User: The target is methylated-DNA--[protein]-cysteine S-methyltransferase from Gammaproteobacteria.

Target sequence: MPRSAPPLIEFATTQTDFAAILIARSHKGVCTILLGDSPTQLYADLQQRLPKAQLLEQEQEQEHSLAPLLKNITDFLDKPLTPLDFTLDIQGSDFQQSVWTVLRSIPVGQTLSYSEVAERLGKPKSVRAVANACAANPLALVIPCHRILRADGGISGYRWGVERKRALLAKEQQAVQ

Starting minibinder: REFSEFELFSLRANLRFAMQEGESKEEKLAWIEDFGEEEGFSREDLEEMAEKLLEQNPANRELYEMLKEVFQ

This is the structural model for those sequences.
């Protein structure tokens, strides 16, 4: 039995008007969610994140289909109060995971600043490191790094493009009014 | 030193964000050094990681060159 066999990662993509979406799953759970311009771009991004993994594109009518999870994501993009309830396989450093845990506590329609996240971690001087952890977010939407702003309220960046971050925030605000 | 795939990916994400958001060499440097300090990577480690990223994928050349430039 091989002990160092490359990990098998199943993935699926879909295209919406808002974004192309990729979801990937290990044997432990959903490990990657990406947004972008096209499925081809997202596959390349997945390969770069998991260069040693065996990547298997899932067809629509397979067992343990990813299609319901993709539908959950597209439903969220349409109606942001839709829960995203996935079994997750979150990989990152201890610091990264502590940041992402704080992010996941932020409700739809609310925001924190990078410095507020750093303070909640007991590391008020680590503001850029918090932003770095947001940039390394492996799971779009489920880890809601789009809900983090500069202290002045400005949008400084988003791994999947600042225009998408702006649009997500606007939609969430509208949904909670 | 040996670096995990998620450590290398994390540097790549950091470098891409620094390239997009840093308006000056000094801002890019601060981004990269704060990442290294929090994650436990020296400047030498970061340079070695960037070399490994370039070995994995030539498309990482622009990121590699930015890191070398800001460390000058």
């Amino acid at each position: 039995m091989p002990r160092s066999a490359p990990p098998l990662i199943e993935f699926a993509t879909t295209q919406t008007d808002f974004a192309a979406i990729l979801i990937a799953r290990s044997h432990k759970g959903v490990c990657t969610i990406l947004l972008g311009d096209s499925p081809t771009q997202l596959y390349a991004d997945l390969q770069q994140r998991l260069p040693k993994a065996q990547l298997l594109e899932q067809e629509q009518e397979q067992e343990h289909s990813l299609a319901p999870l993709l539908k959950n994501i597209t439903d969220f993009l349409d109606k942001p109060l839709t829960p995203l309830d996935f079994t997750l396989d979150i990989q990152g450093s201890d610091f990264q995971q502590s940041v992402w845990t704080v992010l996941r506590s932020i409700p739809v329609g609310q925001t924190l600043s990078y410095s507020e996240v750093a303070e909640r971690l007991g590391k008020p001087k680590s503001v850029r490191a918090v932003a770095n952890a947001c940039a390394a977010n492996p799971l779009a939407l489920v880890i809601p790094c789009h809900r983090i702003l500069r202290a002045d309220g400005g949008i400084s960046g988003y791994r999947w493009g600042v225009e998408r971050k702006r649009a997500l925030l606007a939609k969430e605000q509208q949904a909670v009014q | 030193r040996e670096f995990s795939e998620f450590e290398l990916f994390s540097l790549r994400a950091n470098l891409r964000f620094a390239m997009q958001e840093g308006e000056s060499k000094e801002e890019k440097l601060a981004w990269i050094e704060d990442f290294g300090e929090e994650e436990g990577f020296s400047r030498e480690d970061l340079e070695e990681m960037a070399e490994k990223l370039l070995e994995q994928n030539p498309a990482n050349r622009e990121l590699y060159e930015m890191l070398k430039e800001v460390f000058q």

Expert: Every structure described here, and every gain, loss or lack of change, is computed rather than measured.

User: Binder E5 lies against target P51 and K52, and binder F9 against target R49 and R159. What does E5->D/F9->Y do in helix 1?

Expert: The variant is predicted to bind better and becomes the parent sequence. D5 keeps both neighbors and forms a salt bridge with target K52. Y9 adds contact with target Q48 and hydrogen bonds to D45 and R159, although binder R16 now sits near the like-charged R159. The new polar pairings may explain the gain, but neither mutation can be credited alone.

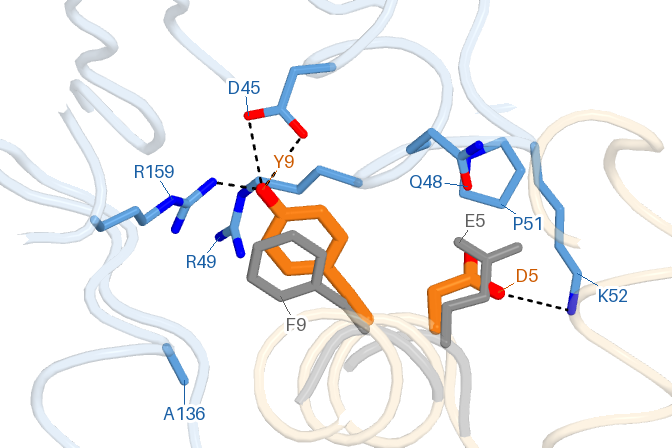
E5->D/F9->Y near target D45, K52 and R159, with old side chains gray, new ones orange and target residues blue. Each close-up shows one of several predicted models, with close polar atoms joined by dashes; a bond that most other predictions lack is treated as absent in the text.

User: What about N14->V/Q20->E? Binder N14 hydrogen-bonds to target N132, while Q20 has no lasting contact.

Expert: Predicted affinity is higher, and both mutations are kept. V14 rests against target N132 without the hydrogen bond, and E20 stays off the interface. A small nonpolar group may be easier to bury here than an amide, though the added charge could also contribute.

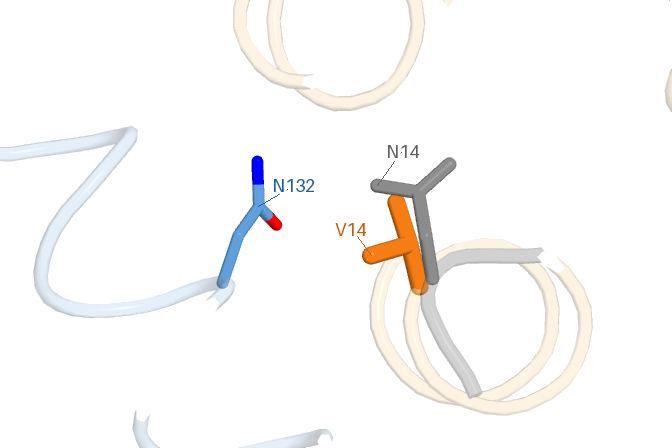
N14->V beside target N132.

User: Binder E21 grazes target S156 and G157. W31, in binder helix 2, contacts target R128 and A131 and has a backbone hydrogen bond with N132. How does E21->I/W31->Y fare?

Expert: It is favored by the calculation and becomes the parent sequence. I21 only brushes target S156. Y31 keeps the target R128 contact and the backbone bond but leaves A131. These contacts do not explain the gain.

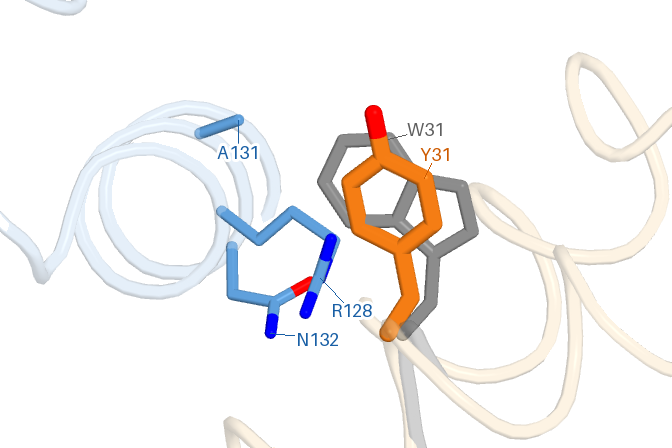
W31->Y among target R128, A131 and N132.

User: And Y9->K/S10->A? Binder Y9 sits among target D45, Q48, R49 and R159, and binder S10 hydrogen-bonds to target Q96.

Expert: Predicted affinity is far lower, so the parent sequence stays. K9 touches target R49 and L50 without the tyrosine's hydrogen bonds, and A10 hardly reaches target Q96. Binder D5, R12 and N57 also lose contacts. A positive charge near the target's arginines, the missing serine hydroxyl, or both could be responsible.

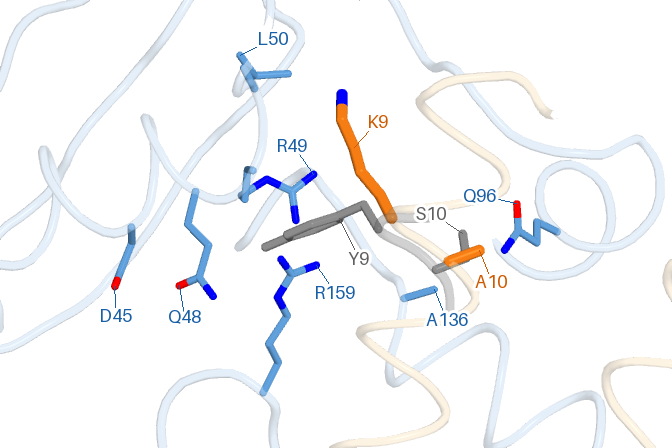
Y9->K/S10->A with target R49, L50, Q96 and R159.

User: Binder Y31 meets target R128 and N132, while binder E38 lies on target F95 and A129 and forms a salt bridge with K123. What happens with Y31->W/E38->A?

Expert: This variant is predicted to bind worse and is dropped. W31 regains target A131, while A38 retains only target F95. The cost could come from the lost glutamate contacts or from a poorer fit of the larger ring, and this pair cannot separate them.

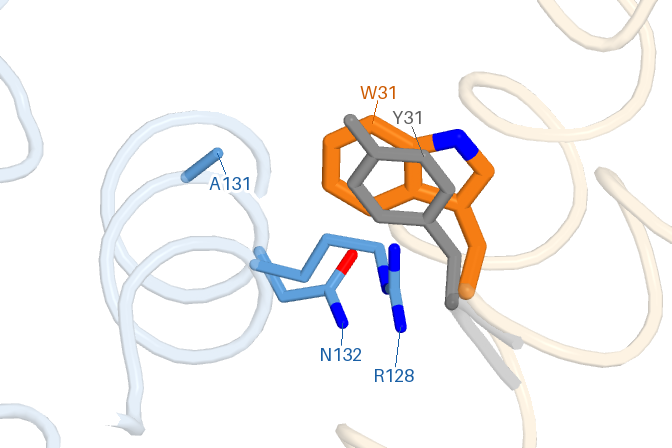
Y31->W next to target R128, A131 and N132.

User: Y9->E/N60->S replaces the tyrosine bonded to target D45 and R159, and a helix 4 asparagine bonded to target Q48. What is the result?

Expert: Predicted affinity is about the same, and the parent sequence is retained. E9 forms salt bridges with target R49 and R159, S60 has no stable partner, and binder R12 comes near the like-charged R159. The bridges plausibly offset the lost bonds, suggesting that this patch accepts an acid more readily than a base.

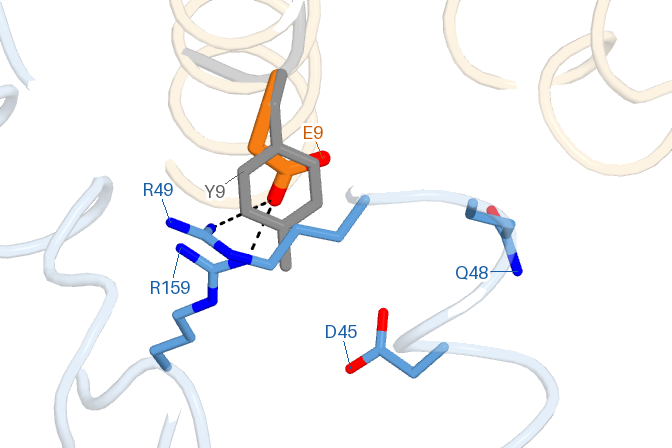
Y9->E with target D45, Q48, R49 and R159.

User: Binder F6 lies over the target loop at G92 and S93. What of F6->Y/N60->S, which again removes the asparagine bonded to target Q48?

Expert: The calculation neither favors nor disfavors it, so it is not kept. Y6 additionally reaches target Q91, while S60 disengages. Binder Y9 and R12 lose their bonds to target D45, and Y9 leaves target Q48. Those interactions seem dispensable, unless the added loop contact compensates.

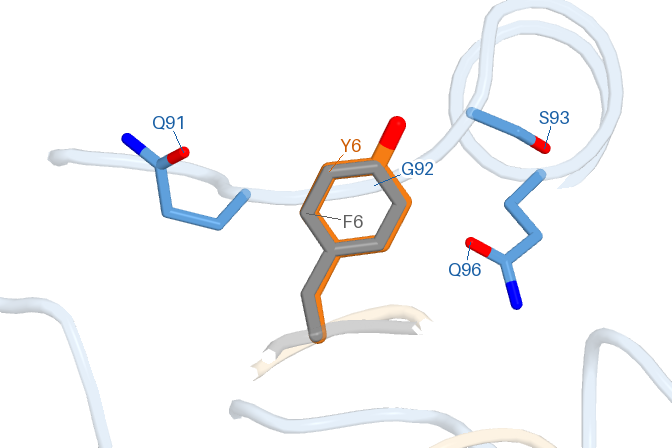
F6->Y over target Q91, G92 and S93.

User: How about F6->L/Q56->Y? It changes the ring on target G92 and S93, and a helix 3 glutamine touching target P51.

Expert: It is predicted to bind about as well as the parent sequence, which stays. L6 contacts target Q91 instead, and Y56 makes no persistent contact. Binder position 6 apparently does not require an aromatic ring.

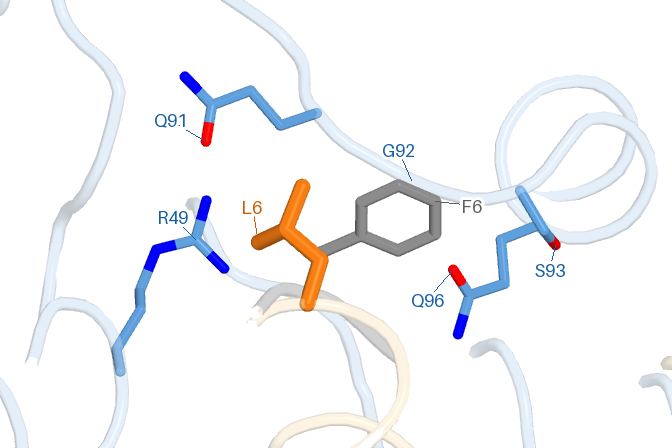
F6->L near target Q91, G92 and S93.

User: Binder E38 engages target F95, K123 and A129, and binder Q56 touches target P51. What does E38->W/Q56->M give?

Expert: There is little change in predicted affinity, and neither mutation is adopted. W38 spreads across target F95, K123, S126 and A129, while M56 keeps target P51. Broader surface contact may replace the salt bridge, or the bridge may contribute little.

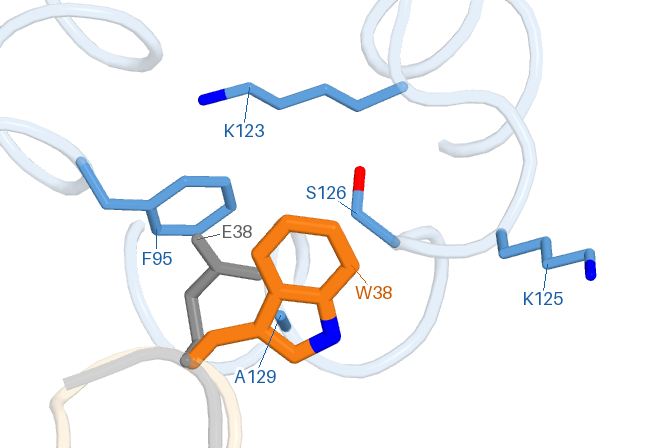
E38->W among target F95, K123, S126 and A129.

User: Binder R12 has a salt bridge with target D45 and a hydrogen bond to target Q48, which binder loop residue N57 also touches. How does R12->Q/N57->D compare?

Expert: The calculation puts it level with the parent sequence, which is retained. Q12 and D57 both hydrogen-bond to target Q48. The salt bridge goes, as do binder Y9's bond to target D45 and the contacts of binder Y9 and N60 with Q48. This polar network seems able to rearrange at little cost.

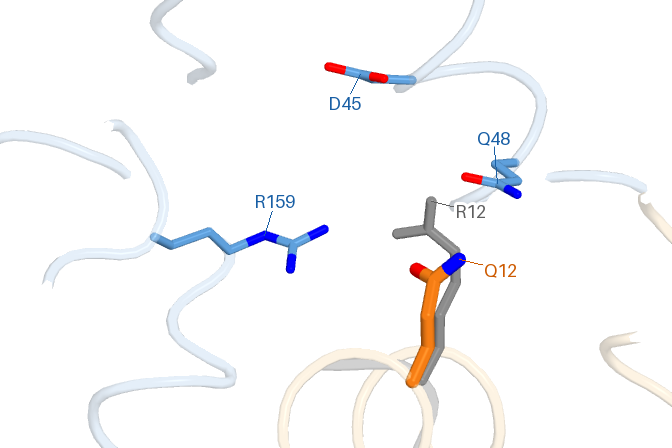
R12->Q beside target D45, Q48 and R159.

User: And D5->E/R12->M? Binder D5 touches target P51 and pairs with K52, while binder R12 bonds to target D45 and Q48.

Expert: Predicted binding is essentially unchanged, so the parent sequence stands. E5 keeps both neighbors but trades the salt bridge for a hydrogen bond to the target K52 backbone. M12 simply leans on target Q48, and binder Y9 and Q56 lose some contacts. Neither salt bridge appears essential.

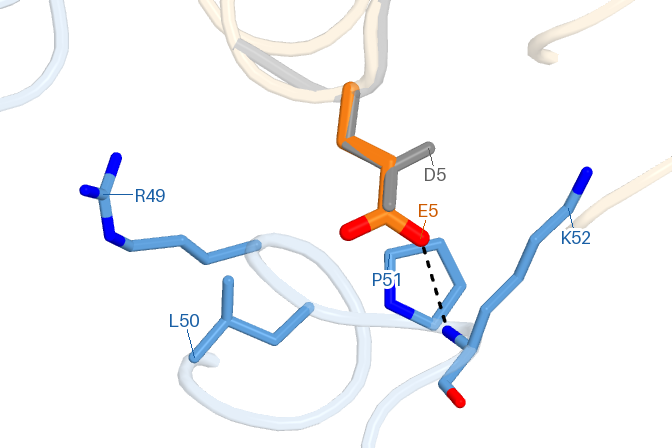
D5->E next to target P51 and K52.

User: F6->W/E38->A enlarges the ring over target G92 and S93 and trims the glutamate at target F95, K123 and A129. What follows?

Expert: The variant is neutral in the calculation and is not carried forward. W6 adds target Q91, and A38 touches only target F95. A gain could be masking a loss, but tolerance at both positions fits the earlier variants too.

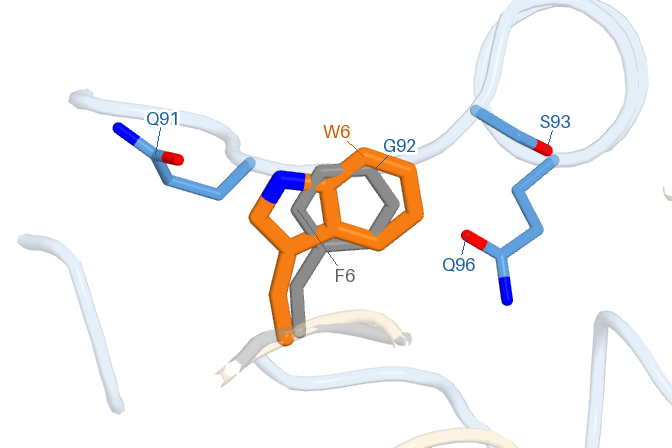
F6->W over target Q91, G92 and S93.

User: What about R12->G/A59->D? Binder R12 bonds to target D45 and Q48, and binder A59 just skims that glutamine.

Expert: Predicted affinity holds roughly steady, and the parent sequence remains. Neither new residue keeps a target contact, and binder N57 also leaves target Q48. Since even glycine is tolerated, the arginine probably adds little overall, perhaps because exposed polar groups are similarly well satisfied by water.

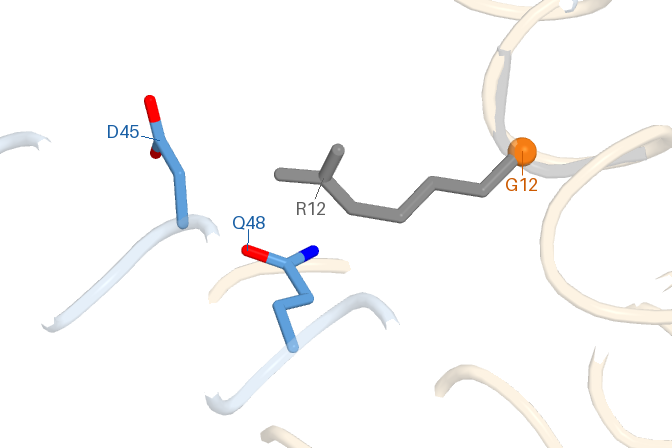
R12->G near target D45 and Q48.

User: Binder S10 hydrogen-bonds to target Q96, and binder F35 lightly touches target N132. What does S10->Y/F35->Q do?

Expert: It is strongly disfavored by the calculation and is discarded. The binder cannot be placed reliably on the target, so its new contacts are unknown. Tyrosine may be too bulky for the serine's space, or losing F35 may disturb the packing of the binder's helices.

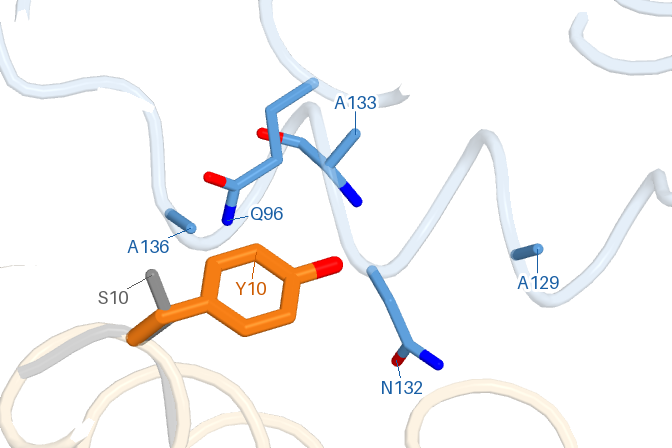
S10->Y, with the variant laid onto the parent sequence's pose, near target Q96, N132 and A136.

User: Binder E33 has no regular target partner, while E38 meets target F95, K123 and A129. How does E33->D/E38->A turn out?

Expert: It is predicted to bind much like the parent sequence and is not adopted. D33 stays off the interface, and A38 again keeps only target F95. The salt bridge to target K123 therefore looks dispensable. That makes Y31->W the likelier cause of the loss with Y31->W/E38->A, although no variant isolates it.

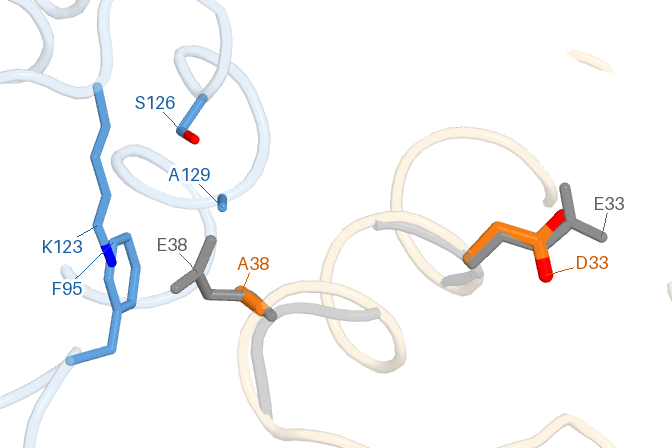
E33->D/E38->A with target F95, K123, S126 and A129.

User: Which design is best overall, and what does this target want from a binder?

Expert: The best carries E5->D/F9->Y/N14->V/Q20->E/E21->I/W31->Y. Its predicted affinity is far higher than that of the starting design, and its interface is modelled with confidence.

Final sequence: REFSDFELYSLRAVLRFAMEIGESKEEKLAYIEDFGEEEGFSREDLEEMAEKLLEQNPANRELYEMLKEVFQ

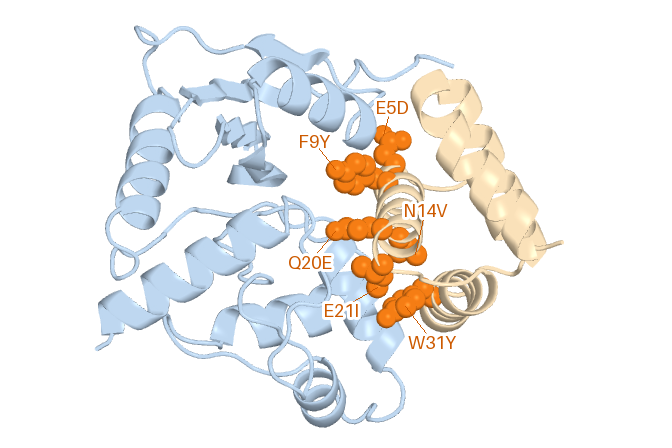
The whole final complex, with the target pale blue, the binder pale orange and side chains that differ from the start as orange spheres.

Binder helices 1 and 2 carry most of the interface. The predictions favor tyrosine at binder position 9, facing target R49 and R159, with glutamate a plausible alternative. They also favor keeping the small, polar S10 opposite target Q96, with V14 against target N132 and Y31, rather than tryptophan, against target R128. Each preference is inferred from paired mutations, so binder D5, E20 and I21 may share the credit.

Binder A13 and F17 cover target alanines, binder A30 and D34 meet target R128, and binder E39 bonds to target S93, but their importance is untested. There is more evident freedom at binder position 5, which accepts either acid, position 6, which accepts leucine or aromatic rings, and positions 12, 38, 56 and 60. Extra contacts from larger rings at 6 or 38 bring no predicted gain.

The predictions favor avoiding lysine at binder position 9 combined with loss of the S10 hydroxyl, and a bulky residue at 10 combined with a polar replacement for F35.